Nanobody variants against a putative D,D-carboxypeptidase-related protein

The target was a putative D,D-carboxypeptidase-related protein from Gammaproteobacteria.

Target sequence: MRTPSTIIPPLTELELTGQVQSHVIELPSQPNLIHQQVLAAFQQLQARAKHAGFNLDVVSSFRSFEQQLRIWNNKFNGLRPILDHDSQPLDPTILSEEEKVFAILRWSMLPGASRHHWGTEIDVCDYSALPQGYQLQLIPQEYDEGGYLASFSTWLDKNIADCGFYRPYRQDLGGVSREPWHLSYLPIAVEAQKEYTLALAIDTIRNADIQGKVAILTNIERIYTQYINNVSAPN

Starting nanobody (VHH), numbered sequentially along the chain: QLQLVESGGGLVQAGGSLRLSCTASGSYVWMGWFRQGPGKEREFVAYIFVSSGSTFYADSVKGRFTISRDNAKNTLYLQMNSLKSEDTAVYYCAAARSWHDDSIVWGKGTRVTVSS

Structure prediction before any mutation:
Amino acid sequence: MRTPSTIIPPLTELELTGQVQSHVIELPSQPNLIHQQVLAAFQQLQARAKHAGFNLDVVSSFRSFEQQLRIWNNKFNGLRPILDHDSQPLDPTILSEEEKVFAILRWSMLPGASRHHWGTEIDVCDYSALPQGYQLQLIPQEYDEGGYLASFSTWLDKNIADCGFYRPYRQDLGGVSREPWHLSYLPIAVEAQKEYTLALAIDTIRNADIQGKVAILTNIERIYTQYINNVSAPN
Amino acid sequence: QLQLVESGGGLVQAGGSLRLSCTASGSYVWMGWFRQGPGKEREFVAYIFVSSGSTFYADSVKGRFTISRDNAKNTLYLQMNSLKSEDTAVYYCAAARSWHDDSIVWGKGTRVTVSS
């Protein structure tokens, strides 16, 4: 059996769960963080996009454990909207705690389990393709045929693999919704995904001040298989 | 600066009405009203999706409160009718630029007191 490459050191458990930032660096042009070994590949992709007439802009990238915890708890506690499968608001007050957990998981991963913790995941757009004054919604319709970012998204489909990227949420596989903006740097993300075990997920949730913890832990095996690990194949 | 500024709070008798205003700068994907009563956690009242105009209300205020937005003035309103003592709270305007990030812009709040 071929051993995995040892050129790229594996992420520690604290890095995998976004509890430290030892694996990420700031982009030259903005305060966003990415994994230090992703920078050159991303800059190459940006240069290729520029030559093709697109601006490859960063919407979000590395997200810390505490940032993801705030997103989760705010949605669970009703301090920000939860979107349904069609990117429309739903009424969380009619949901059980278990139903609320799965409604949030459609668009937002558990703190500690987000791929954004690895620094390999970048949400992208082309702000120059948006009308003046338009607020980016970050919904699939913006990237689909007829959307402002449709040409940009088509270019991404044809070009990101050349720089080592793929779309882990290219299609809805019964877990996280389709996220056309979400790019992942395969050489590092594939190893991080292998190392993010069910046991790590359980331990992280047990030790977190996370809302809905009982419902999460009761369903953790399903969440692990259907949401955490359930991503599109590379290519 | 990049603020949400509430106004319109005050003292009102039960059964009365008030209209809250929130002046915003910038563009958001949603705006909403939240409230925090004495000894309670901050809770959802209503929100509006800026692009579609869709509105959503907590059960406790449905039929009594109406959220609306004046796009030209970038101003959010909350019309509160048939007020009850349990509506006593500090009311906060809130907004976000994205559906899925960790940032919410909060106003400093305006106090509403409903007396019997």

All structures and binding outcomes here were predicted by computation, and none was measured in an assay.

Design 1. Binder Trp30, which lay against target Arg80 and Pro81, was swapped to Leu. There was reason to expect that the swap made binding much weaker. The binder could no longer be placed reliably on the target, suggesting that Leu was a poor substitute for the broad indole ring. The starting design remained the running best.

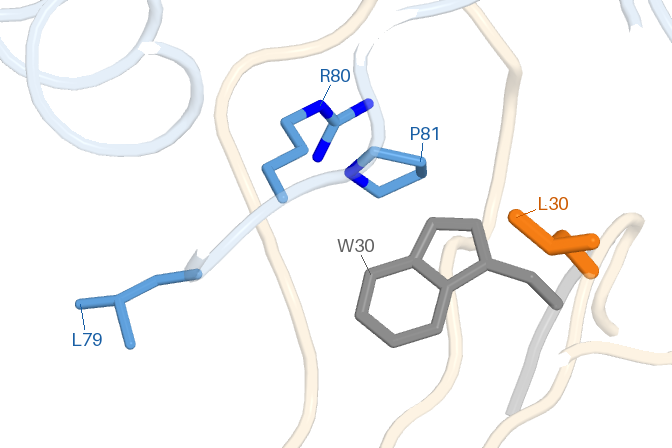
Trp30 to Leu, with the old side chain in gray, the new one in orange, and target Leu79, Arg80 and Pro81 in blue. Dashes in these pictures mark polar contacts in a single prediction; the text counts only contacts that most of the models share.

Design 2. The binder took two swaps, Tyr47 to Trp and Ser52 to Thr. Tyr47 had rested on target Pro81, while Ser52 had no consistent partner. With both swaps, the binder appeared in the prediction to bind more tightly. Trp47 covered target Arg80 as well as Pro81, and Thr52 still made no lasting contact. The larger ring was the likelier cause, though the swaps were not tested separately. Both were carried forward.

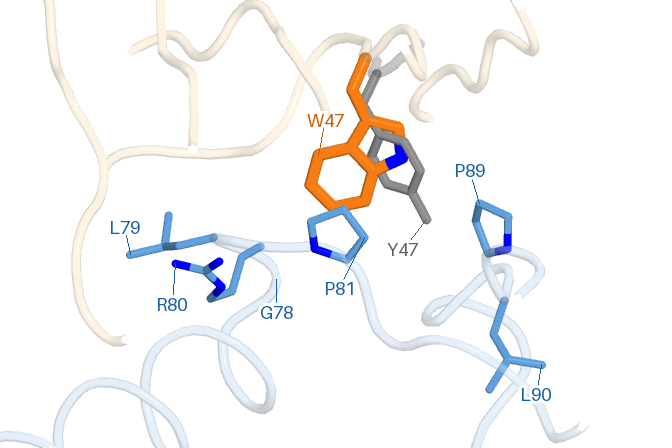
Tyr47 to Trp, with target Gly78 through Pro81, Pro89 and Leu90.

Design 3. Binder Val29 to His and Phe56 to Ile changed residues that touched target Gln137 and Pro89, respectively. Predicted affinity fell sharply relative to the running best. No dependable model of the complex emerged, so the cost of a polar ring at 29 could not be separated from that of losing an aromatic ring at 56. Neither swap was kept.

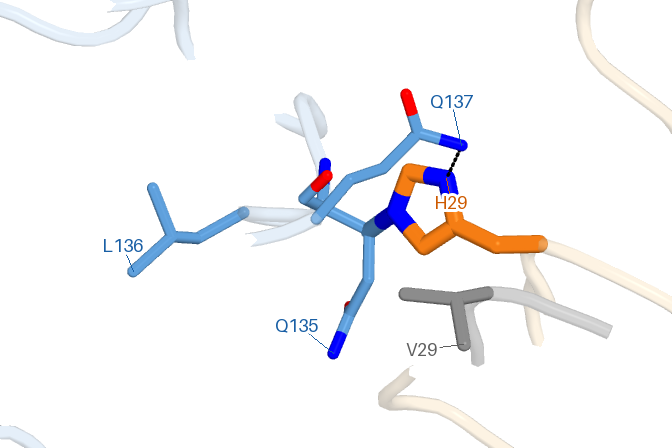
Val29 to His, with target Gln135, Leu136 and Gln137.

Design 4. Binder Tyr28 to His was paired with Arg97 to Leu. Tyr28 had only grazed target Gln135, to which Arg97 made a backbone hydrogen bond. In this variant, modelled binding was weaker than in the running best. His28 and Leu97 both merely brushed Gln135. The lost hydrogen bond may have mattered despite new contacts from binder Phe56 and His100, but neither swap could be blamed alone. Both were dropped.

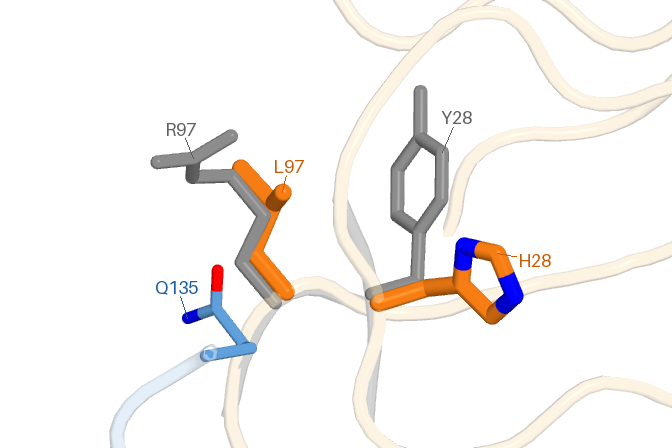
Arg97 to Leu and Tyr28 to His, with target Gln135.

Design 5. Binder Ile104, which leaned on target Arg80, was swapped to Ser. There was reason to expect stronger binding from this change. Ser104 hydrogen-bonded to Arg80, while binder His100 gained contact with target Leu138 and binder Trp106 with target Leu79. A small hydroxyl side chain probably suited the charged arginine better than a branched hydrocarbon did. This design became the running best.

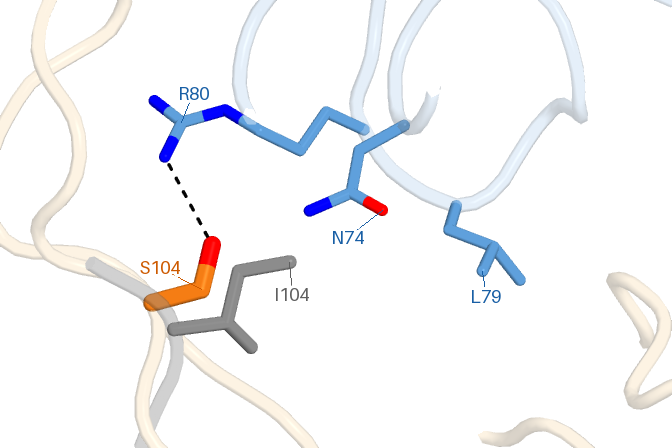
Ile104 to Ser, with target Asn74, Leu79 and Arg80.

Design 6. Binder Asp101, linked to target Arg80 by a backbone hydrogen bond, was swapped to Trp. With this swap, the binder was predicted to bind less tightly. Trp101 kept that bond and added contact with target Val59, Ser60 and Leu138. The extra surface apparently did not compensate for replacing a small acid with a bulky ring near the target's arginines. Asp101 was retained.

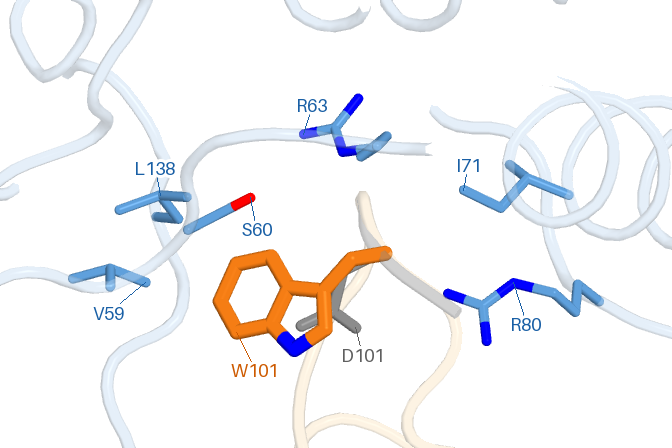
Asp101 to Trp, with target Val59, Ser60, Arg63, Ile71, Arg80 and Leu138.

Design 7. Binder Ser104 to Thr altered a hydrogen-bond partner of target Arg80. Computed affinity was maintained at about the level of the running best. Thr104 made the same bond, and binder His100 traded its contact with target Leu138 for a hydrogen bond to target Lys75. The shared hydroxyl seemed to matter more than the added methyl group. Ser104 stayed.

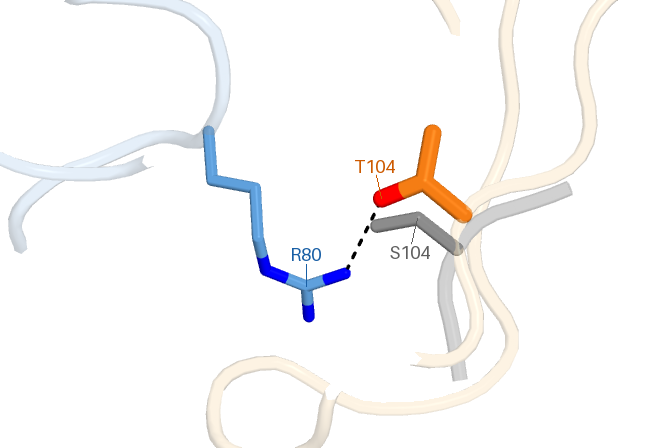
Ser104 to Thr, with target Arg80.

Design 8. Binder Trp47 to Asn was combined with Phe49 to Ile. Trp47 had spanned target Gly78, Arg80, Pro81 and Pro92, and Phe49 had touched Pro81 and Pro89. In this variant, predicted binding was far weaker than in the running best. Asn47 hardly reached Pro81, and Ile49 kept only Pro89. Aromatic faces stack well against proline, so removing both rings probably left this loop poorly covered. The pair was discarded.

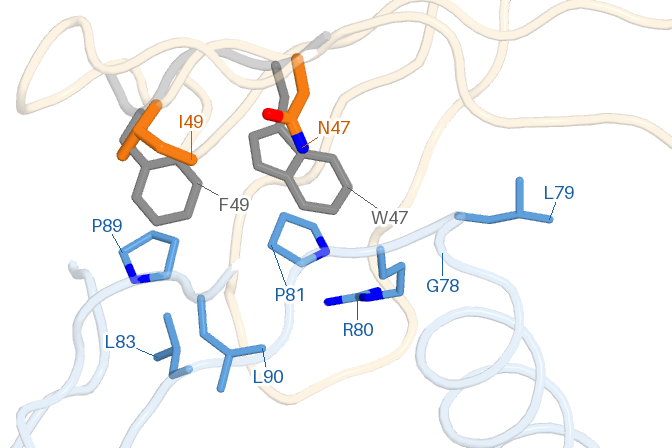
Trp47 to Asn and Phe49 to Ile, with target Gly78 through Pro81, Leu83, Pro89 and Leu90.

Design 9. Binder Trp99 was swapped to Phe. It had sat against target Pro81, Leu83 and Gln137, with a hydrogen bond to Gln137 and a backbone bond to Arg80. There was reason to expect binding to be neither stronger nor weaker. Phe99 lost the Pro81 contact and the Gln137 hydrogen bond, but still touched Leu83 and Gln137 and made backbone bonds to target Lys75 and Arg80. A smaller aromatic ring seemed sufficient. The running best kept Trp99.

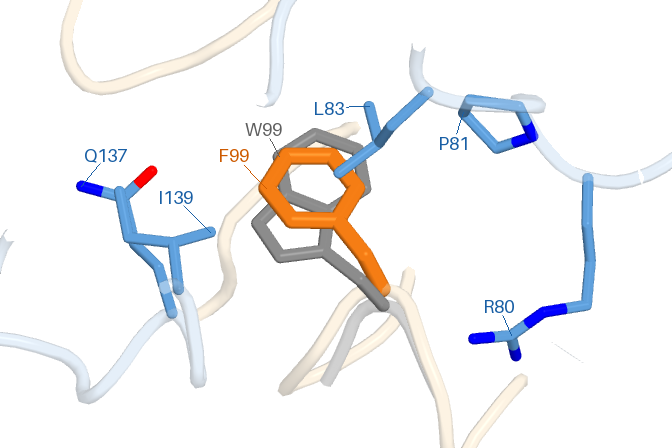
Trp99 to Phe, with target Arg80, Pro81, Leu83, Gln137 and Ile139.

Design 10. Binder Trp47 to Leu and Trp99 to Leu replaced rings that both contacted target Arg80 and Pro81. With these swaps, the modelled binder appeared to bind less tightly. Leu47 touched only Pro81, while Leu99 lost Pro81 and the hydrogen bond to target Gln137. Binder Trp30 also left Arg80, although binder Ser51 gained a bond to Gln137. Reduced aromatic coverage was a plausible cause, with each swap's share unknown. Neither was adopted.

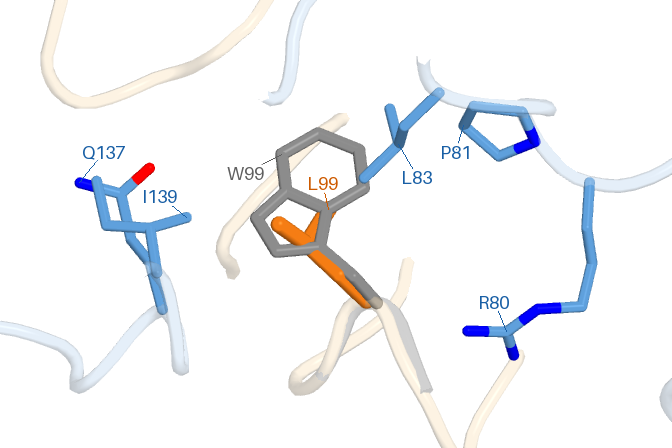
Trp99 to Leu, with target Arg80, Pro81, Leu83, Gln137 and Ile139.

Design 11. Binder Asp102, which lay against target Arg70 and Ile71 and formed a salt bridge with Arg70, was swapped to Trp. Predicted affinity decreased greatly relative to the running best. The calculation gave no trustworthy bound arrangement, so contacts could not explain the drop, though the rigid indole may have been hard to accommodate. The swap was dropped.

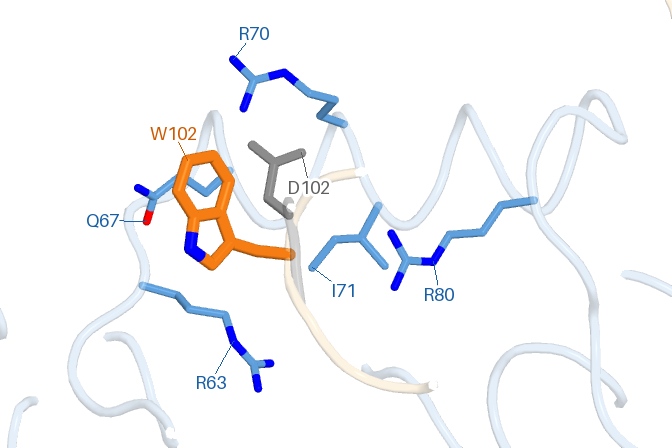
Asp102 to Trp, with target Arg63, Gln67, Arg70, Ile71 and Arg80.

Design 12. Binder His100 to Tyr came with Ser104 to Ile. His100 had touched target Trp107 and Leu138 and bonded to the Leu138 backbone, while Ser104 had bonded to target Arg80. In this variant, computed binding was much weaker than in the running best. Tyr100 left Trp107, lay against target Val59, Ser60 and Leu138, and made a backbone bond to Arg63. Ile104 touched Arg80 without a hydrogen bond. Undoing design 5 probably accounted for some of the loss, and the relocated ring may have added to it. Neither swap was kept.

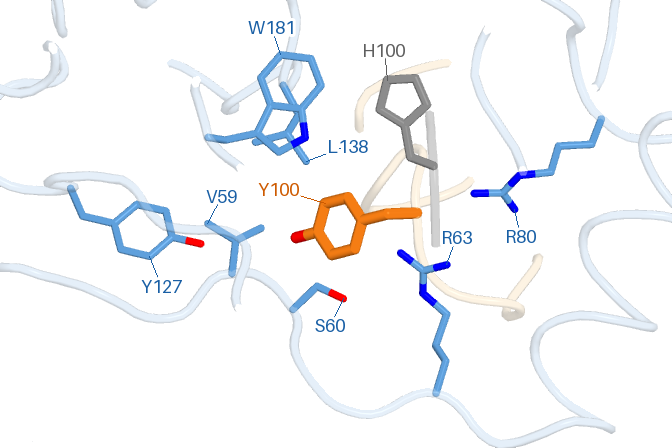
His100 to Tyr, with target residues including Val59, Ser60, Arg63 and Leu138.

Design 13. Binder Tyr28 to Phe was paired with Asp102 to Arg. Tyr28 had skimmed target Gln135, and Asp102 had met target Ile71 and paired with the charge of Arg70. There was reason to expect that the swaps left binding about as strong. Phe28 remained marginal, while Arg102 reached target Val59, bonded to its backbone and made a backbone bond to Arg80. Binder His100 also changed partners. The Arg70 salt bridge thus seemed replaceable, perhaps because flexible Arg could find alternatives that Trp could not. The running best was unchanged.

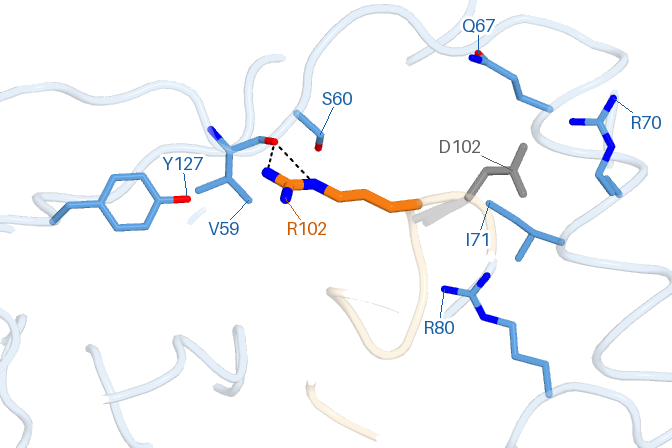
Asp102 to Arg, with target residues including Val59, Arg70, Ile71 and Arg80.

Design 14. Binder Ser103, in only faint contact with target Arg80, was swapped to Asp. With this swap, the binder was predicted to bind more tightly. Asp103 formed a salt bridge with Arg80, the likeliest source of the gain. Binder Phe56 also reached target Asp91, and binder His100 exchanged target Leu138 for Lys75 and Leu83. This became the running best.

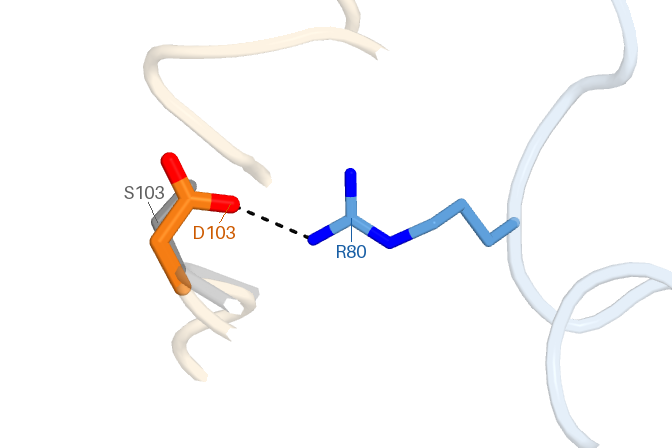
Ser103 to Asp, with target Arg80.

Design 15. Binder Tyr28 to Ser accompanied Trp47 to Tyr. Tyr28 had just reached target Gln135, whereas Trp47 had covered target Gly78, Arg80 and Pro81. Modelled affinity decreased relative to the running best. Ser28 stayed peripheral, and Tyr47 kept Pro81 and bonded to the backbone of target Leu90 but lost Gly78 and Arg80. Contacts of binder residues 100 to 102 also shifted. As in design 2, the result pointed toward Trp at 47 without isolating it. Both swaps were dropped.

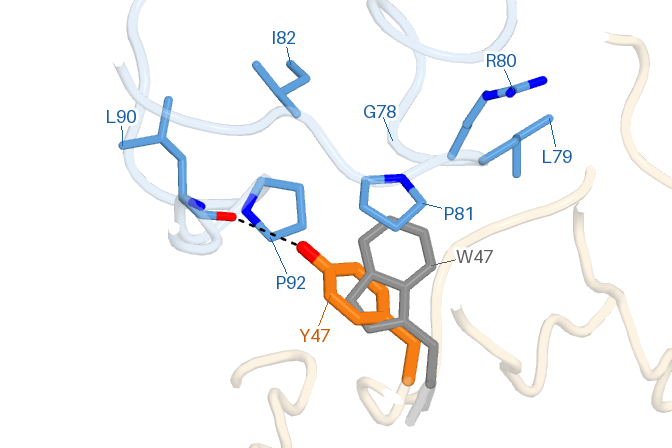
Trp47 to Tyr, with target Gly78 through Ile82, Leu90 and Pro92.

Design 16. Binder Arg97, which had a backbone hydrogen bond to target Gln135, was swapped to Pro. In this variant, predicted binding was weaker than in the running best. Pro97 kept the bond, so its own contacts did not explain the result. Binder His100 lost its hydrogen bond to target Lys75, hinting that Arg97 helped shape the binding loop, which would also fit design 4. Arg97 stayed.

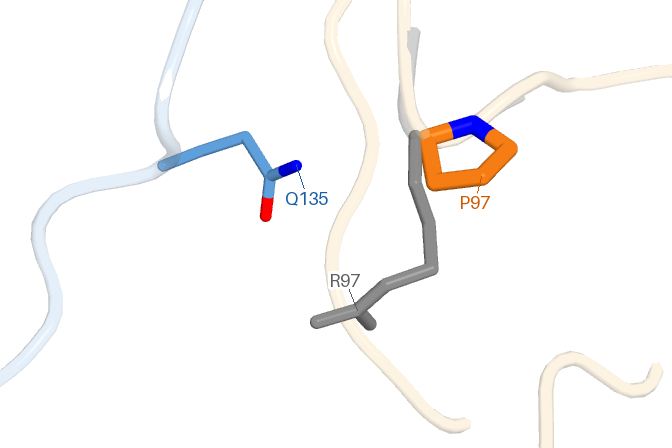
Arg97 to Pro, with target Gln135.

Design 17. Binder Trp99 to Leu was made alone, replacing a residue that touched target Pro81, Leu83 and Gln137 and hydrogen-bonded to Arg80 and Gln137. There was reason to expect weaker binding. Leu99 retained only Leu83, and binder Asp102 lost contact with target Gln67. Since Phe had been tolerated, the position probably needed a flat aromatic face. The swap was not kept.

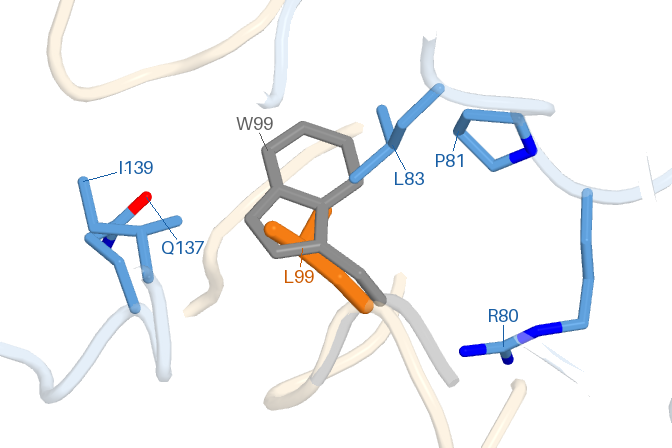
Trp99 to Leu, shown with target Arg80, Pro81, Leu83, Gln137 and Ile139.

The best overall was design 14, carrying Tyr47 to Trp, Ser52 to Thr, Ser103 to Asp and Ile104 to Ser. Its interface was modelled with confidence, and its predicted binding was far stronger than that of the start.

Final sequence: QLQLVESGGGLVQAGGSLRLSCTASGSYVWMGWFRQGPGKEREFVAWIFVSTGSTFYADSVKGRFTISRDNAKNTLYLQMNSLKSEDTAVYYCAAARSWHDDDSVWGKGTRVTVSS

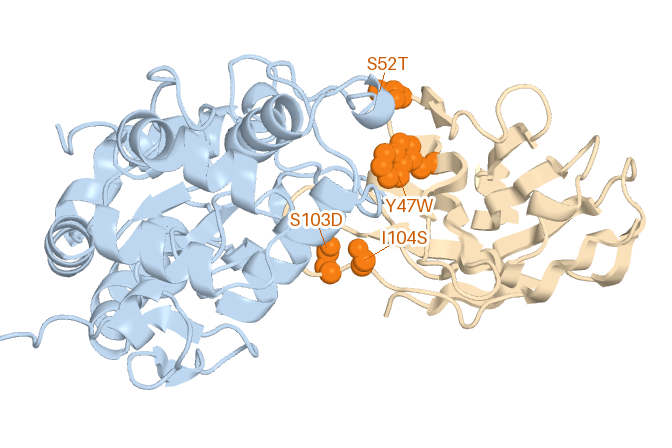
The whole final complex, with the target in pale blue, the binder in pale orange and the side chains that differ from the start as orange spheres.

The predictions favored a binder built around target Arg80 and Pro81, with aromatic rings covering the loop and polar groups meeting the arginine. The rings were binder Trp30, Trp47, Phe49 and either Trp or Phe at 99, which reached target Leu83 and Gln137. The evidence for 47 and 49 came only from paired swaps. The preferred polar partners of Arg80 were Asp at binder position 103 and a small hydroxyl side chain, Ser or Thr, at 104.

The predictions also favored keeping binder Arg97 and Asp101 and, less certainly, Val29, Phe56 and His100. Position 102 accepted Asp or, alongside Phe28, Arg, while Thr52 had no evident role. The changes to avoid were non-aromatic replacements for the rings around target Pro81, Ile at binder position 104, and Trp at 101 or 102, even where the added bulk brought new contacts.